# Side-chain swaps in a minibinder against UPF0235 protein Cpha266_2081

The binder covered a mostly helical patch on UPF0235 protein Cpha266_2081, from Chlorobiaceae. On this surface, leucines, a proline and a tyrosine lay among glutamates, an arginine, a lysine and a loop serine. All structures and binding effects described here were computed, not measured.

Target sequence: MMISGVEISEKSGSAVFRLKAQPRSSKSAISGAYNGGVKVNLKAAPVDDAANRECCDLFAKVLSVSSSRLTILSGKSSKNKTIKVEGLGAEEVALLLRPYL

Starting minibinder, 93 residues: GPEREVDALIRAVKAGMPGRPVARFALALYRRDRRAFRAFERHIDEVARLAALIAQGGTPESRRARRRFRRIMSRHLRRHPRAARILRRLLAQ

The predicted pose of the binder on its target:
Amino acid sequence: MMISGVEISEKSGSAVFRLKAQPRSSKSAISGAYNGGVKVNLKAAPVDDAANRECCDLFAKVLSVSSSRLTILSGKSSKNKTIKVEGLGAEEVALLLRPYL
Amino acid sequence: GPEREVDALIRAVKAGMPGRPVARFALALYRRDRRAFRAFERHIDEVARLAALIAQGGTPESRRARRRFRRIMSRHLRRHPRAARILRRLLAQ
């Protein structure tokens, strides 16, 4: 499904969406939509474990779930990442992201 | 009326991430009262924007945003009494 320029798909009841990381930012925050994904500012460098942890922590807060429910499916060493949200469907994630987009 | 629930929602908006209480309410409606959800859905973006202005505080714009937010939310909760109960329970968590 598409919301505010973001594509969100579902895999066995779990939402999946893309994000684009802007590294070395002053804060950790969602900064809108970009190319069908969610643009995020991260304090960490873009290609290490710290950036991936920061992404999961950010979305855990936004989506009101434990960070253990968030998995980076691809792009662990890239600015372009795919994230899965265990146990939340695409429409549920879309609603939770909507105020930030 | 629903004034207590709206006051509690405004407190939640001011206490943390201002869009989060609005998003959580929308999700609760989606799950538990689809009729109220469909009625609320067209207001989500405006209500989220007003919440951000309320959280800034201290200006005429913030006061106007609070009045408009209250008007939208009160009307919605009066038309959908179960939604008021859902909001009350959500904010009690």
């Amino acid at each position: 499904m598409m919301i505010s320029g973001v594509e969100i798909s579902e895999k066995s009841g779990s939402a999946v969406f893309r994000l684009k990381a802007q590294p070395r930012s002053s804060k950790s925050a969602i900064s809108g939509a970009y190319n069908g994904g969610v643009k995020v500012n991260l304090k960490a460098a873009p290609v290490d474990d710290a950036a991936n942890r920061e992404c999961c922590d950010l979305f855990a807060k936004v989506l009101s779930v434990s960070s253990s429910r968030l998995t980076i499916l691809s792009g662990k060493s890239s600015k372009n990442k795919t994230i899965k949200v265990e146990g939340l469907g695409a429409e549920e994630v879309a609603l939770l992201l909507r105020p930030y987009l | 009326g629903p004034e207590r629930e709206v006051d509690a929602l405004i407190r939640a908006v001011k206490a943390g991430m201002p869009g989060r209480p609005v998003a959580r309410f929308a999700l609760a409606l989606y799950r538990r009262d689809r009729r109220a959800f469909r009625a609320f859905e067209r207001h989500i973006d405006e209500v989220a924007r007003l919440a951000a202005l309320i959280a800034q505080g201290g200006t005429p714009e913030s006061r106007r945003a609070r009045r408009r937010f209250r008007r939208i939310m009160s009307r919605h909760l009066r038309r959908h009494p179960r939604a008021a109960r859902i909001l009350r329970r959500l904010l009690a968590q």

Each design made one swap in the running best, initially the starting minibinder, and was compared with it.

## 1. Tyrosine in place of Arg20

Arg20, in binder helix 2, hydrogen-bonded to target Ser64. The tyrosine variant was predicted to bind less tightly than the running best. Tyrosine kept that bond and added a backbone hydrogen bond to target Tyr100, so the contacts did not explain the loss. A rigid ring may have suited this polar site poorly.

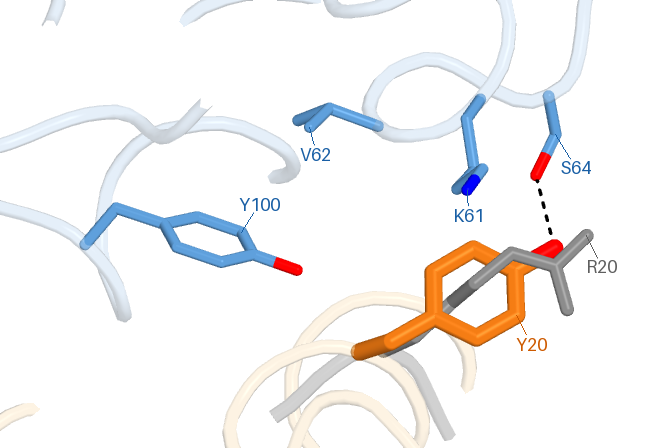
Tyrosine (orange) in place of binder Arg20 (gray), with target Lys61, Val62, Ser64 and Tyr100 (blue). Each close-up shows one of several predicted models, with close polar atoms joined by dashes; the text goes by what most predictions agree on, which may be fewer bonds.

## 2. Phenylalanine in place of Ala26

Ala26, in binder helix 2, only grazed target Leu95. When phenylalanine was introduced, modelled binding weakened. No reliable bound arrangement emerged, leaving the cause uncertain, though the ring may have needed more room than the site offered.

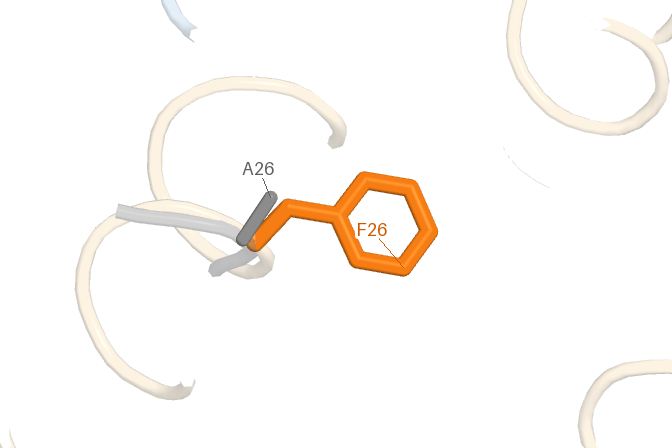
Phenylalanine in place of binder Ala26, with no target residue near enough to draw.

## 3. Histidine in place of Tyr30

Tyr30, in binder helix 2, rested against target Glu91 and Leu95. The computed effect of histidine on binding was unfavorable. It touched both residues and gained a hydrogen bond to Glu91, which apparently did not make up for a smaller, more polar ring.

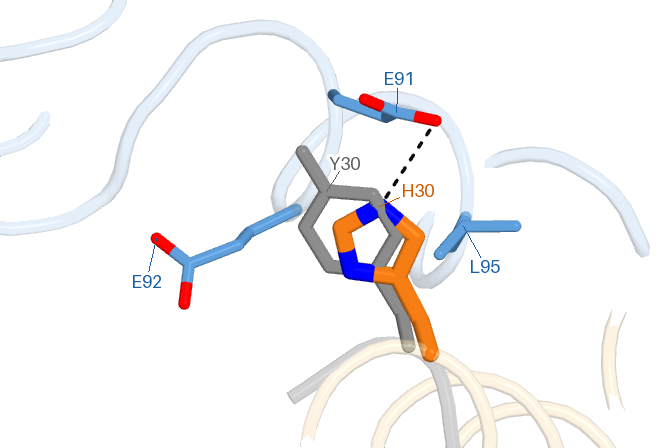
Histidine in place of binder Tyr30, with target Glu91, Glu92 and Leu95.

## 4. Phenylalanine in place of His76

His76, in binder helix 4, made no lasting contact with the target. In silico, phenylalanine left affinity about the same. It also stayed clear of the interface, and a new hydrogen bond elsewhere, between binder Tyr30 and target Glu91, brought no evident benefit. The swap was not kept.

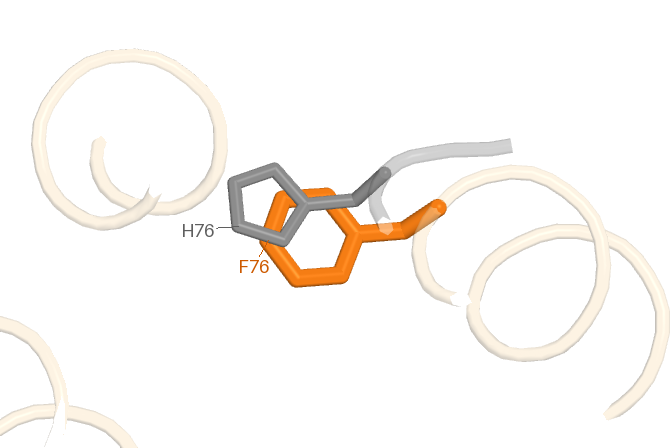
Phenylalanine in place of binder His76, with no target residue near enough to draw.

## 5. Isoleucine in place of Ala48

Ala48, in binder helix 3, lay against target Pro99. With isoleucine, the binder was expected to bind about as tightly as the running best, which stayed unchanged.

Isoleucine still met Pro99, but the binder shifted. Its Arg20 traded the hydrogen bond to target Ser64 for simple packing, formed a salt bridge with target Glu92 and approached the like-charged target Arg69. Binder Met17 lost target Tyr100, and binder Ala23 lost target Pro99. These gains and losses may have cancelled.

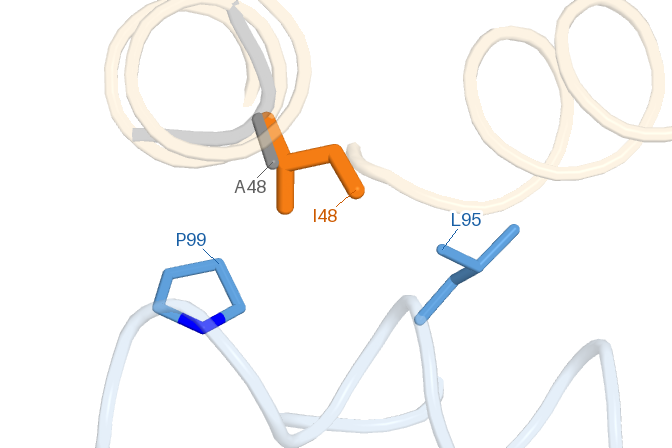
Isoleucine in place of binder Ala48, with target Leu95 and Pro99 and the old binder overlaid on the new pose.

## 6. Tyrosine in place of Gly19

Gly19, in binder helix 2, brushed target Pro99. The tyrosine variant was predicted to bind less tightly and could not be placed on the target with confidence. Glycine has no side chain and may have allowed a close approach that tyrosine obstructed.

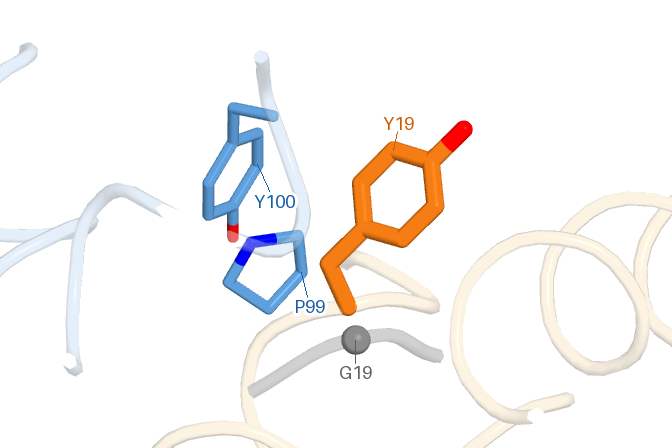
Tyrosine in place of binder Gly19, with target Pro99 and Tyr100.

## 7. Tryptophan in place of Tyr30

Binder Tyr30 leaned on target Glu91 and Leu95. When tryptophan was introduced, modelled binding improved, and this design became the running best. The partners were unchanged, but the broader ring probably covered more of the leucine and of the glutamate's nonpolar stem, consistent with the poorer result for the smaller histidine.

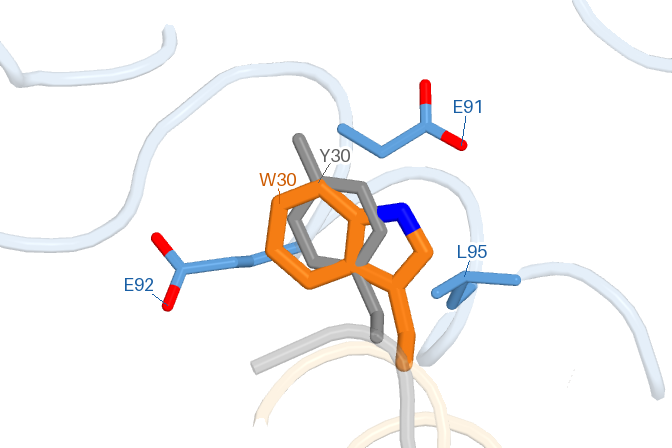
Tryptophan in place of binder Tyr30, with target Glu91, Glu92 and Leu95.

## 8. Glutamate in place of Met17

In the running best, Met17, in a binder loop, rested against target Lys61 and Tyr100. The predicted effect of glutamate on binding was unfavorable. It stayed against Lys61 but met Tyr100 through a hydrogen bond, which may not have repaid the lost nonpolar packing and the cost of drawing a charge out of water.

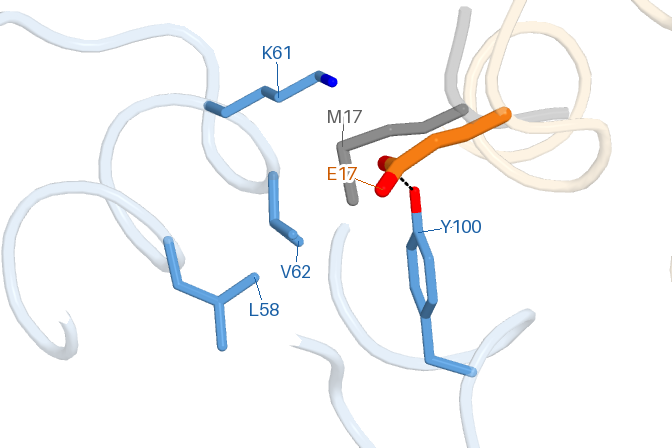
Glutamate in place of binder Met17, with target Leu58, Lys61, Val62 and Tyr100.

## 9. Leucine in place of Ala23

Ala23, in binder helix 2, nestled against target Leu96 and Pro99. In silico, leucine lowered affinity sharply. No dependable complex was obtained, but alanine's methyl group plausibly filled the available space, so that a larger side chain held the helices apart despite being nonpolar.

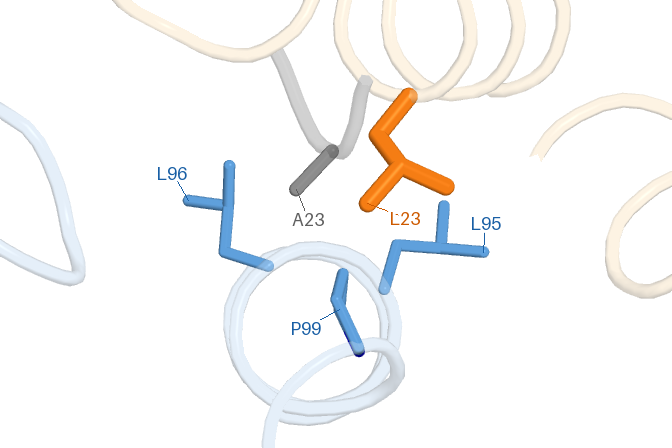
Leucine in place of binder Ala23, with target Leu95, Leu96 and Pro99.

## 10. Glutamate in place of Arg20

Binder Arg20 now hydrogen-bonded to target Ser64 and the backbone of target Lys61. With glutamate, the binder was expected to bind less tightly. The Ser64 bond remained but the Lys61 bond disappeared, probably because a carboxylate cannot donate a hydrogen bond to a backbone carbonyl.

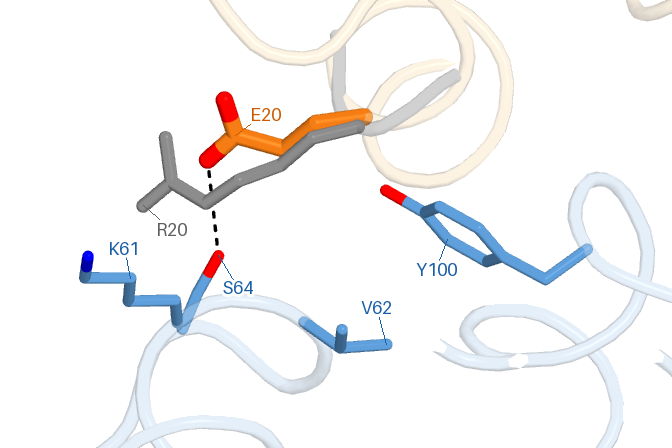
Glutamate in place of binder Arg20, with target Lys61, Val62, Ser64 and Tyr100.

## 11. Glutamine in place of Arg20

This swap again removed the binder arginine linking target Ser64 and the Lys61 backbone. The glutamine variant was predicted to bind far more tightly and became the running best.

Glutamine kept those links and added a backbone hydrogen bond to target Tyr100. Tyrosine had made that bond too, so it was unlikely to be the whole explanation. More plausibly, a compact, neutral amide, able to both donate and accept hydrogen bonds, fitted the site without placing a positive charge near the target lysine.

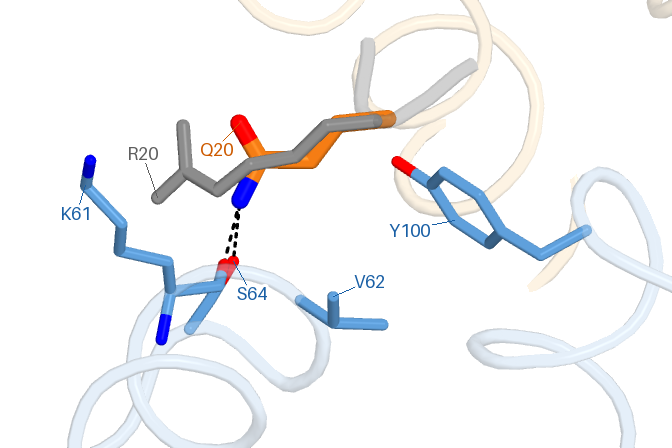
Glutamine in place of binder Arg20, with target Lys61, Val62, Ser64 and Tyr100.

## 12. Tyrosine in place of Trp30

Binder Trp30 covered target Glu91 and Leu95. When tyrosine was restored, modelled binding weakened. It touched the same residues, suggesting that ring area still mattered with Gln20 in the binder.

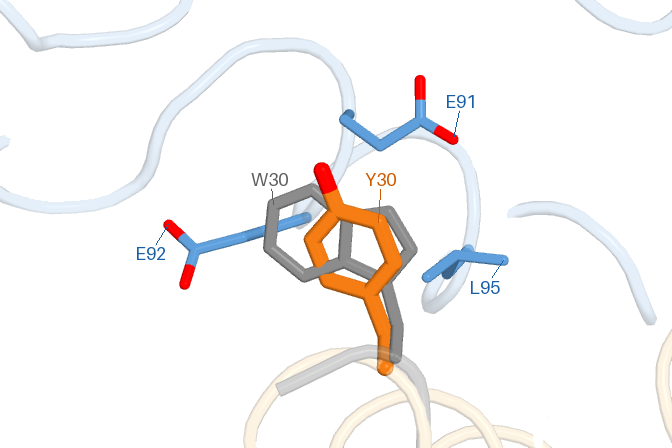
Tyrosine in place of binder Trp30, with target Glu91, Glu92 and Leu95.

## 13. Valine in place of Leu27

Leu27, in binder helix 2, sat against target Glu92 and Leu96. The computed effect of valine on binding was essentially null, and leucine was retained. Valine held both contacts and also met target Leu95, so the site appeared to accept either aliphatic shape.

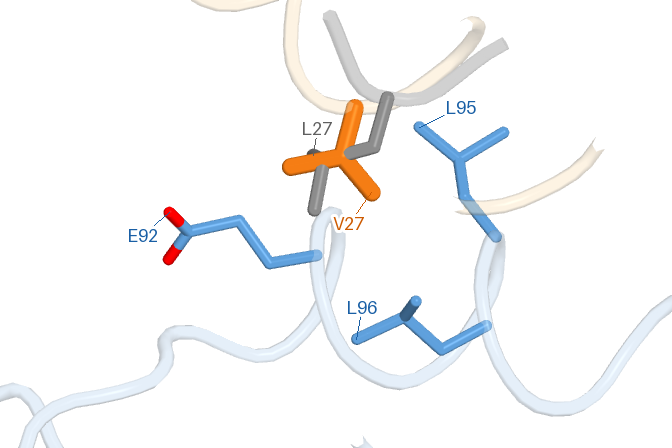
Valine in place of binder Leu27, with target Glu92, Leu95 and Leu96.

## 14. Glutamate in place of Arg89

Arg89, in binder helix 5, had no stable partner on the target. In silico, glutamate did not appreciably alter affinity and was not carried forward. It found no partner either, so the charge reversal was probably too remote to matter.

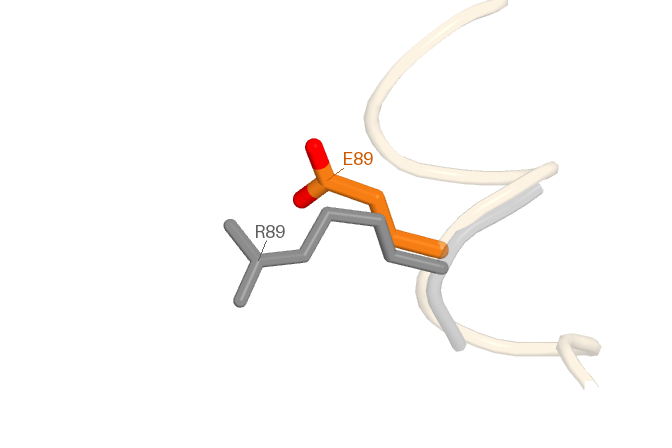
Glutamate in place of binder Arg89, with no target residue near enough to draw.

## 15. Tryptophan in place of Gln20

Binder Gln20 hydrogen-bonded to the target's Lys61 backbone and Ser64 and, through its own backbone, to target Tyr100. With tryptophan, the binder was expected to bind far less tightly. Those bonds gave way to glancing contact with target Lys61, Val62, Ser64 and Tyr100. The bulky ring presumably could not reproduce the amide's geometry.

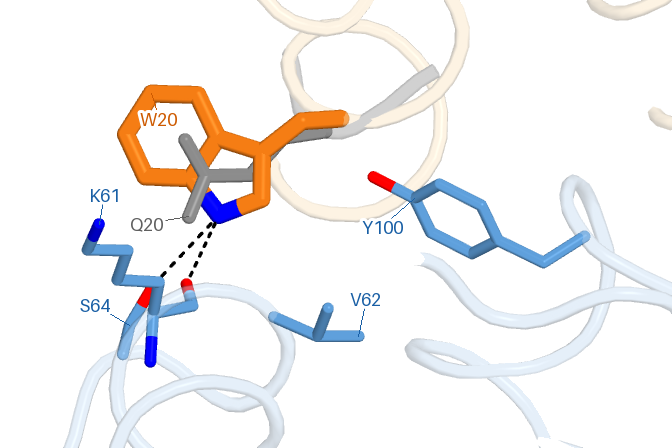
Tryptophan in place of binder Gln20, with target Lys61, Val62, Ser64 and Tyr100.

## 16. Leucine in place of Ala48

Binder Ala48 touched target Pro99. When leucine was introduced, modelled binding improved, and this design became the running best.

Leucine reached target Arg98 as well as Pro99. Elsewhere, binder Gln20 gained a hydrogen bond to the backbone of target Val62, and binder Leu27 met target Leu95. Isoleucine, of equal size, had not helped an earlier design. Leucine branches farther from the backbone and may have fitted better, although the intervening swaps could also have contributed.

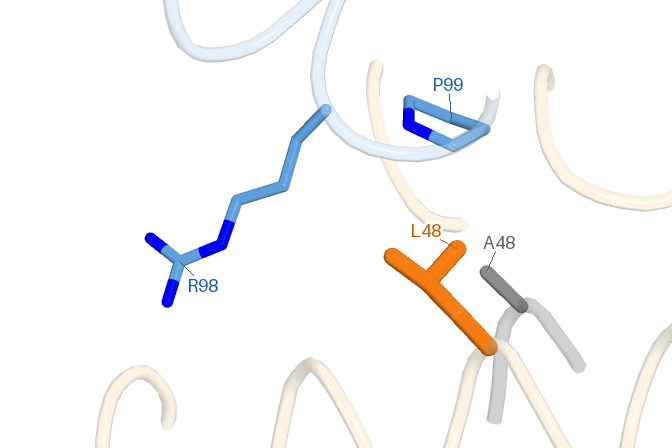
Leucine in place of binder Ala48, with target Arg98 and Pro99.

## 17. Glutamate in place of Met17

Met17 still lay against target Lys61 and Tyr100, in a binder that now carried Gln20 and Leu48. The predicted effect of glutamate on binding was roughly neutral, and methionine was retained. Glutamate only skimmed Tyr100, and binder Gln20 lost its bond to target Ser64. These contacts did not explain why the swap was tolerated here but not in design 8.

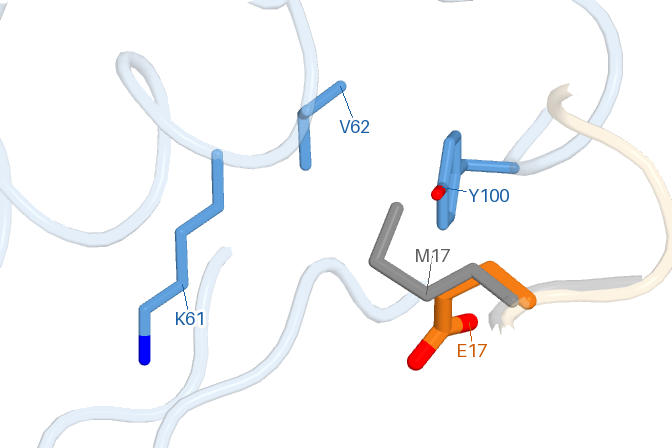
Glutamate in place of binder Met17, with target Lys61, Val62 and Tyr100.

## The final design and the target's preferences

Design 16 was the best overall and was predicted to bind far more tightly than the start, with a confidently modelled interface. It carried glutamine in place of Arg20, tryptophan in place of Tyr30 and leucine in place of Ala48.

Final sequence: GPEREVDALIRAVKAGMPGQPVARFALALWRRDRRAFRAFERHIDEVLRLAALIAQGGTPESRRARRRFRRIMSRHLRRHPRAARILRRLLAQ

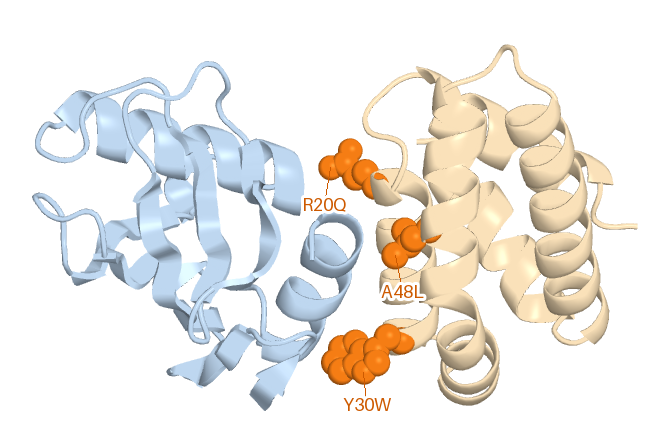
The final complex, with the target pale blue, the binder pale orange and side chains differing from the start as orange spheres.

The predictions favored a neutral amide at binder position 20, bonding to target Ser64 and the nearby backbone, and a broad aromatic ring at position 30, over target Glu91 and Leu95. Leucine suited position 48, against target Arg98 and Pro99, while leucine or valine served at position 27. At position 17, methionine matched or outperformed glutamate. The binder also packed Phe37 against target Leu95 and Ile44 against target Arg98, with salt bridges from its Arg31 to target Glu92 and its Asp45 to target Arg98, though none of these positions was varied.

The predictions disfavored rings or charges at binder position 20 and smaller rings at position 30. They also argued against bulk at positions 19, 26 and especially 23, where small residues probably let the binder lie close to the target helix.